# A nanobody against a sigma-70 region 4 protein, mutation by mutation

An arginine projected from a helix in the middle of the site, with a tyrosine and a valine of the starting nanobody resting against it. It belonged to the target, an RNA polymerase sigma-70 region 4 domain-containing protein from Bacillaceae.

Target sequence: MGAISEKERRLESKYPALDNPAGVRMLLGDYHALKERQYAGDYDAVVILVDLATAIERAGLTDRQREALRLVFEDDLSQVDTADMLGVSKQTVNRLVSVGLAKVARVFESWARQGEGYSLDVNETEGERQNDEIH

Starting nanobody (VHH): EVQLVESGGGLVQPGGSLTLSCAASGFTFSIAYMAWYRQAPGKKRELVAGVTSAGFTNYMDSVKGRFTISRDNAKNSVYLQMNSLRAEDTAVYYCAAVDEDDDDELYWGQGTLVTVSS

The predicted pose of the binder on its target:
């Protein structure tokens, strides 16, 4: 088993469903582990974190959605503690996170559909690409 | 102007089922987060279920597996199918909407009462 190529495949296959919020939540939940790997010089983690940062930048998050995602996933706060920090209900945090994750997933979906990004290999290849002819 | 009109509330026995409906107008439904909240007497209003514009759902823990939220963008409507109802589900149920691309101010319906009692 080729160590480099198999490890790269396993690493990218760990995040196979970034086109939905559950997959994005999994990636964001690994944020700190990825940062430690980046610090250790792991190029695969660097690529993943750059793609994640770009997807977040392009997701069109409101300020509150962005802050909720940062507090929950980057600062590792519970939804209750995040609610206290933001001065809102826990249910509001749940909504902000749910919508925010869906917006980020939409960016990854767009990249996969247009052949951009690293998630284009979803194990089904034939005729999957669909262009937005509007632009 | 934004209008959310709930219907389908009523009296139902424990273990029964009920479907709530919410008809929406006055905003772009297809880009909105839609949700059901409920408020029991003496309690704070709480999120029951939500659905994003892309169709992804979320539920409070106590209703998972019993309640199903769905949306029909062609009819500007959102639904809550409630199964295996319990006395603790008794509340006023509110339809809520927020534009996912604006400030997160929710619009509220007037509510529909659900009573679960023998």
């Amino acid at each position: 088993m080729g160590a480099i190529s198999e490890k790269e495949r396993r690493l990218e296959s760990k995040y196979p469903a970034l086109d939905n919020p559950a997959g994005v939540r999994m990636l964001l939940g690994d944020y700190h582990a990825l940062k430690e790997r980046q610090y250790a010089g792991d190029y695969d983690a660097v690529v993943i974190l750059v793609d994640l940062a770009t997807a977040i930048e392009r997701a069109g998050l409101t300020d509150r959605q962005r802050e909720a995602l940062r507090l929950v996933f980057e600062d590792d706060l519970s939804q209750v503690d995040t609610a206290d920090m933001l001065g809102v209900s826990k249910q509001t945090v749940n909504r902000l996170v749910s919508v925010g994750l869906a917006k980020v997933a939409r960016v990854f979906e767009s990249w996969a559909r247009q052949g951009e990004g690293y998630s284009l290999d979803v194990n089904e290849t034939e005729g999957e690409r669909q262009n937005d002819e509007i632009h | 102007e934004v209008q959310l009109v709930e219907s389908g509330g009523g009296l139902v026995q424990p273990g029964g089922s009920l479907t709530l409906s919410c008809a929406a107008s006055g905003f772009t439904f297809s880009i909105a987060y839609m949700a059901w909240y409920r408020q029991a007497p003496g309690k704070k209003r709480e999120l029951v279920a939500g659905v994003t514009s892309a169709g992804f759902t979320n539920y409070m823990d106590s209703v998972k597996g019993r309640f199903t939220i769905s949306r029909d963008n062609a009819k500007n409507s959102v639904y809550l199918q409630m199964n295996s109802l319990r006395a603790e589900d008794t509340a006023v149920y509110y339809c809520a909407a927020v534009d996912e691309d604006d400030d997160d101010e929710l619009y509220w319906g007037q509510g529909t009462l659900v009573t679960v009692s023998s």

With each chain numbered sequentially rather than by an antibody scheme, that arginine was Arg95. Further along the target helix came the small nonpolar Val99 and Ala102, then the basic Lys103 and Arg106. Nothing here was measured; every structure and every outcome was computed. Each mutant was made from, and compared with, the best design so far, called the reference.

## Y33Q

Y33Q, in CDR1, made a poorer predicted binder. The nanobody's Tyr33 had lain against target Arg95 and Val99, whereas the glutamine mutant could not be placed reliably. An aromatic ring offers a broad face to both an arginine and a valine, and a flexible amide probably could not replace it.

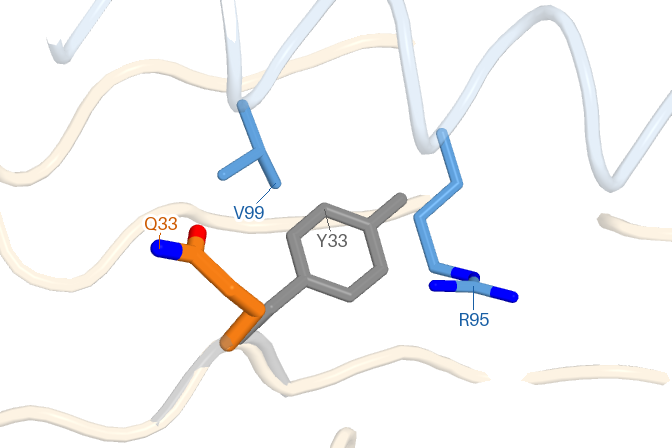
Y33Q laid onto the reference pose near Arg95 and Val99, with the old side chain gray, the new one orange and target residues blue. Dashes in these pictures mark polar contacts in a single prediction; the text counts only contacts that most of the models share.

## F56L

Computed binding went down with F56L in CDR2. Phe56 had covered Asn20 and Pro21 of the target, and with leucine no convincing complex emerged. Aromatic rings stack well on proline, so hydrophobicity alone may not have been enough.

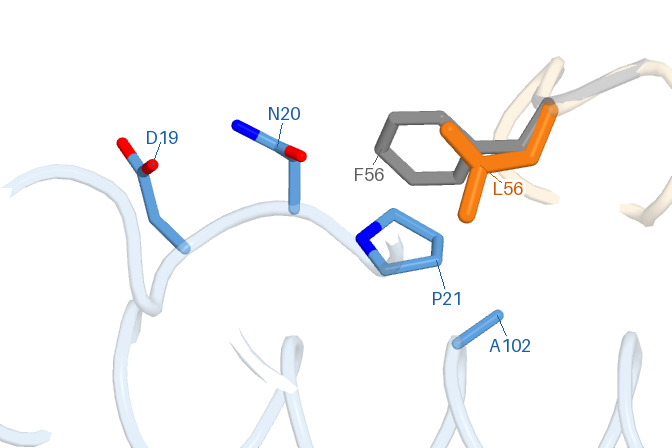
F56L laid onto the reference pose, with target Asp19, Asn20, Pro21 and Ala102.

## E100Q

The CDR3 mutation E100Q lowered predicted affinity. Glu100 had made backbone hydrogen bonds with target Gln65 and Lys103 while leaning on Val99; the mutant's position was uncertain. Glutamine keeps nearly the same shape, which suggested that the negative charge mattered in this basic neighbourhood.

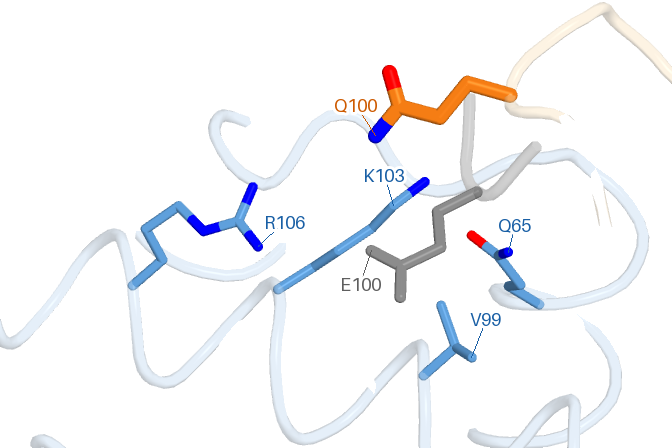
E100Q superimposed on the reference pose, with target Gln65, Val99, Lys103 and Arg106.

## V98T

V98T, also in CDR3, left computed binding about the same and was not kept. Threonine sat against target Arg95 as valine had. The two have a similar branched shape, and the hydroxyl apparently brought neither benefit nor penalty.

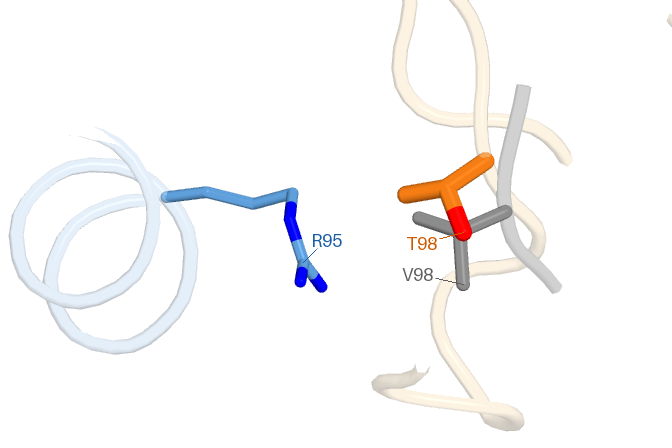
V98T beside target Arg95.

## D101F

Predicted affinity was essentially unchanged by D101F, so the reference stood. Asp101 in CDR3 had formed a salt bridge with target Lys103. Phenylalanine lay against that lysine instead, and the nanobody's Asp103 gained a hydrogen bond to target Gln65. The new contacts may have offset the lost ion pair.

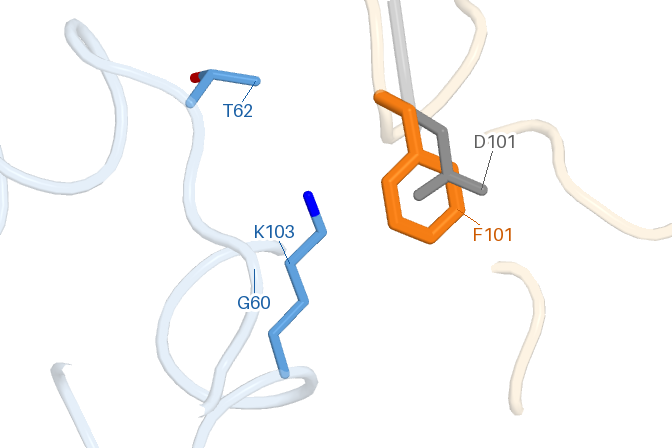
D101F near target Gly60, Thr62 and Lys103, with the old binder laid onto the new pose.

## Y33E

With Y33E, computed binding fell. The tyrosine's contacts with target Arg95 and Val99 gave way to a complex with no dependable arrangement. Glutamate could in principle pair with arginine, but it fared like glutamine, pointing to loss of the ring as the shared cause.

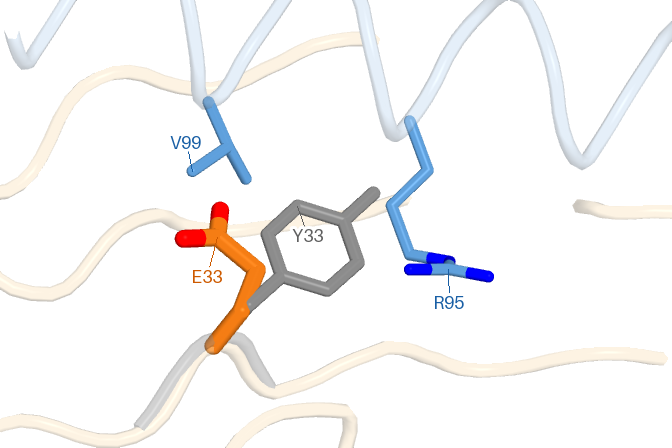
Y33E laid onto the reference pose beside target Arg95 and Val99.

## F56N

The F56N mutant was a poorer predicted binder. Without the phenyl ring against target Asn20 and Pro21, the nanobody again had no clear placement. Neither an aliphatic nor a small polar side chain had substituted, consistent with a need for a large, flat surface.

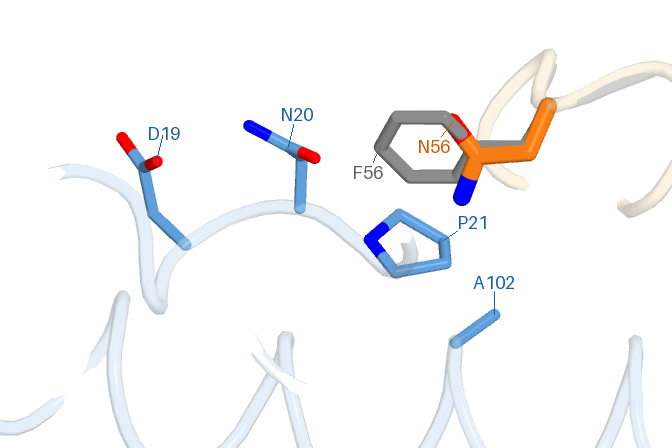
F56N superimposed on the reference pose, with target Asp19, Asn20, Pro21 and Ala102.

## N58R

Predicted affinity was lower for N58R in CDR2. Asn58 had hydrogen-bonded to target Asn94, and the mutant's binding mode was unresolved. Arginine may have been too long for the space, or its charge unwelcome near an already basic helix.

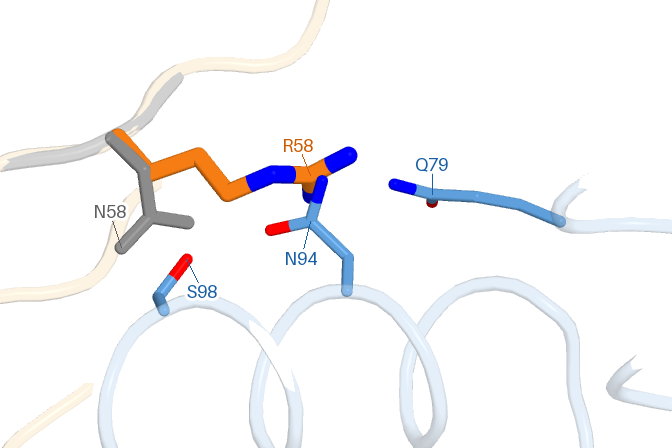
N58R laid onto the reference pose, with target Gln79, Asn94 and Ser98.

## E100T

E100T sent computed binding down. Glutamate's backbone bonds with target Gln65 and Lys103 and its contact with Val99 had no trustworthy counterpart in the mutant. Threonine, like glutamine, removed the charge, and its branching close to the main chain may also have disturbed the loop.

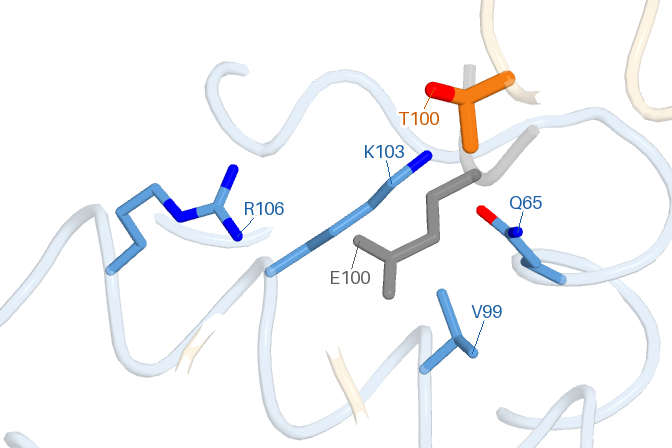
E100T overlaid on the reference pose, with target Gln65, Val99, Lys103 and Arg106.

## A54S

A54S, in CDR2, made a better predicted binder and became the reference. Alanine and serine alike only grazed target Arg106. The one new contact was over in CDR3, a backbone hydrogen bond between the nanobody's Asp103 and target Arg95, so the local contacts did not explain the gain.

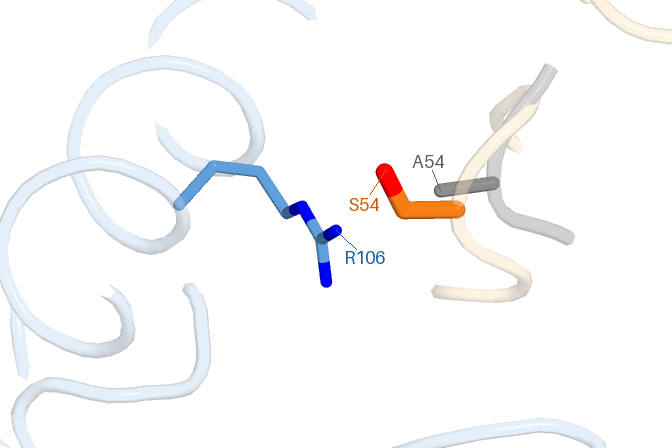
A54S beside target Arg106.

## T52I

Added to the Ser54 reference, T52I lowered predicted affinity. Thr52 in CDR2 had nestled against target Ser98, Val99 and Ala102, but the isoleucine mutant could not be positioned with confidence. Small residues let a helix approach closely, and there may have been no room for a larger side chain.

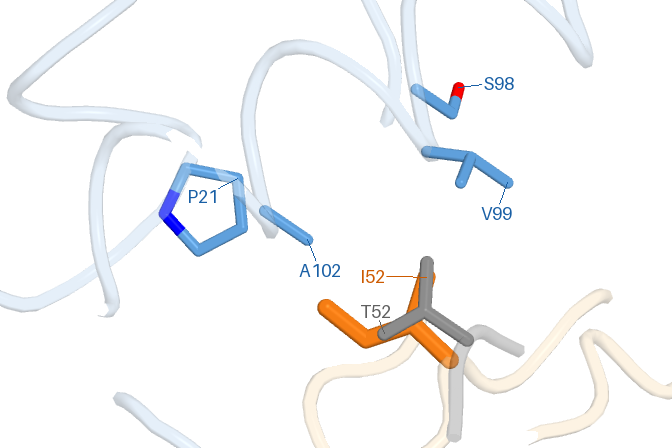
T52I with target Pro21, Ser98, Val99 and Ala102.

## T52V

Computed binding went up with T52V, which was carried forward alongside A54S. Valine met the same target residues, Ser98, Val99 and Ala102. It keeps threonine's size while swapping the hydroxyl for a methyl, which plausibly suited this largely nonpolar patch without isoleucine's bulk.

CDR3 adjusted too, and may have contributed. Its Asp103 gained a hydrogen bond to target Gln65 and lost its packing against Thr62, while its Asp104 gained a backbone hydrogen bond with target Arg64.

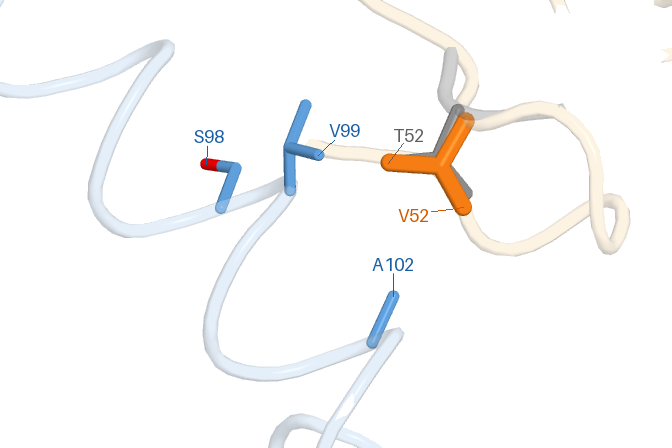
T52V with target Ser98, Val99 and Ala102.

## L106E

L106E, in CDR3, raised predicted affinity and joined the reference. The nanobody's Leu106 had simply rested against target Arg95; glutamate formed a salt bridge with it. Charge pairing was the likeliest source of the gain, although the nanobody also shifted on the target. Its Asp103 returned to target Thr62, and its Asp104 lost the backbone bond with Arg64.

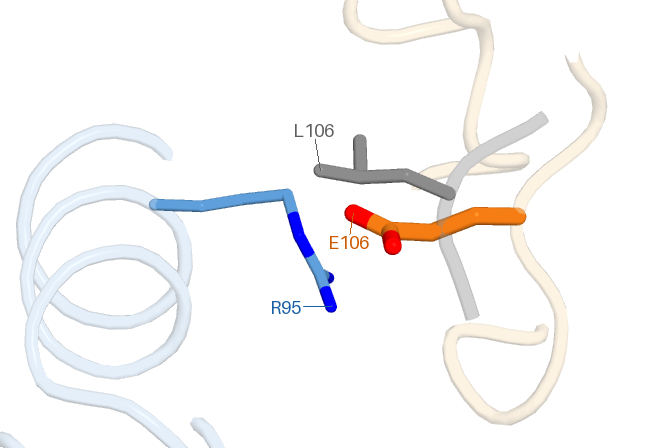
L106E beside target Arg95.

## D104Y

D104Y made no appreciable difference to computed binding and was set aside. Asp104 had scarcely reached target Arg64, whereas tyrosine lay against it. The neighbouring Asp103 gained a salt bridge with target Arg64, a backbone hydrogen bond with Arg95 and contact with Leu96. Meanwhile the nanobody's Asn58 lost its hydrogen bond, which by then went to target Ser98. Added contacts thus did not guarantee higher predicted affinity.

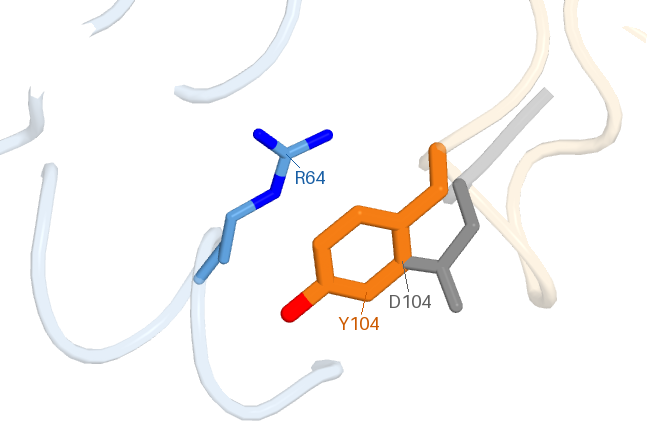
D104Y beside target Arg64.

## E100V

The E100V mutant was a far poorer predicted binder. In the reference, Glu100 still made its backbone bonds with target Gln65 and Lys103 and touched Val99; with valine, no credible binding mode remained. Glutamine, threonine and valine all lack the carboxylate, making its loss the simplest common explanation, even though the hydrogen bonds involved the backbone.

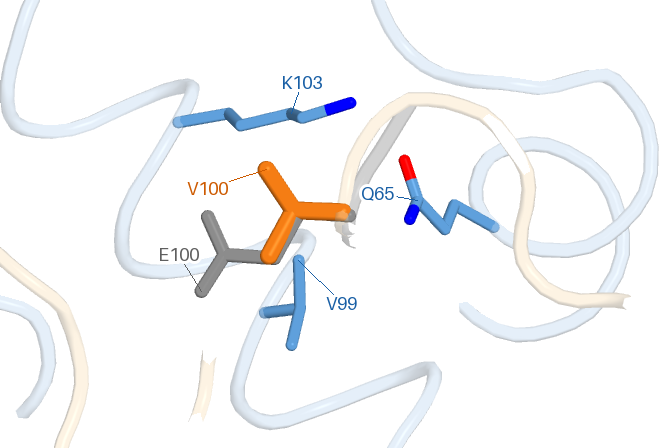
E100V laid onto the reference pose, with target Gln65, Val99 and Lys103.

## N58S

Predicted affinity held roughly level with N58S, and the reference was retained. Asparagine's hydrogen bond to target Ser98 disappeared and serine found no lasting partner, while the nanobody's Asp103 picked up contact with target Leu96. The bond therefore seemed dispensable, and arginine's earlier penalty more likely came from its size or charge.

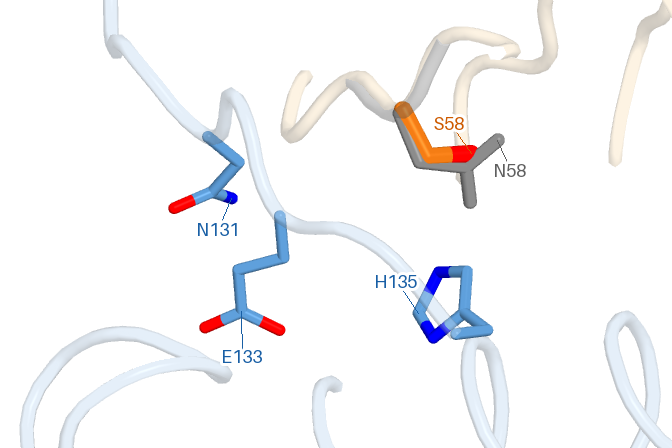
N58S with target Asn131, Glu133 and His135, the old binder laid onto the new pose.

## T52V+A54S+L106E

The best design overall was T52V+A54S+L106E, a far better predicted binder than the starting nanobody, although its interface was modelled with only moderate confidence.

Final nanobody: EVQLVESGGGLVQPGGSLTLSCAASGFTFSIAYMAWYRQAPGKKRELVAGVVSSGFTNYMDSVKGRFTISRDNAKNSVYLQMNSLRAEDTAVYYCAAVDEDDDDEEYWGQGTLVTVSS

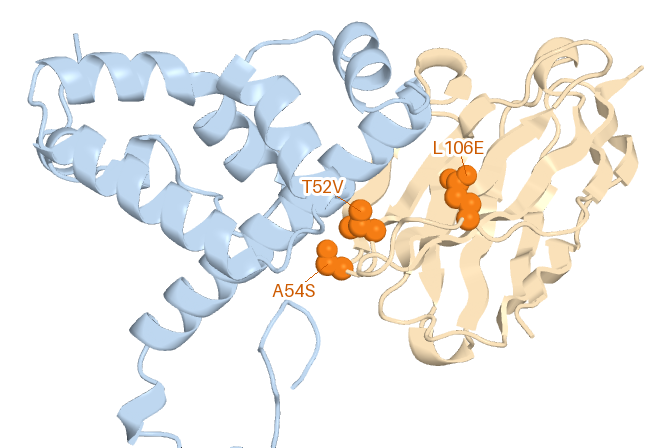
The whole final complex, with the target pale blue, the nanobody pale orange and the side chains of T52V+A54S+L106E as orange spheres.

## What this target wanted from a binder

The predictions favored close packing along the target helix, with acidic side chains near its basic residues. Target Arg95 was flanked by the nanobody's Tyr33 and Val98 and paired with Glu106. Target Val99 was covered by Tyr33, Val52 and Glu100, the last also tying CDR3 to target Gln65 and Lys103. Around this core, Phe56 lay over target Asn20 and Pro21, framework Tyr37 and Leu47 met target Gln91, and Asp103 hydrogen-bonded to target Thr62 and Gln65.

On the nanobody, the preferred side chains were aromatic rings at 33 and 56, a compact nonpolar valine at 52, glutamates at 100 and 106, and, for unclear reasons, serine at 54. There was latitude for serine at 58, threonine at 98, phenylalanine at 101 or tyrosine at 104, each tried singly. The predictions argued against giving up either ring, replacing Glu100 with a neutral residue, enlarging position 52 to isoleucine, or putting arginine at 58.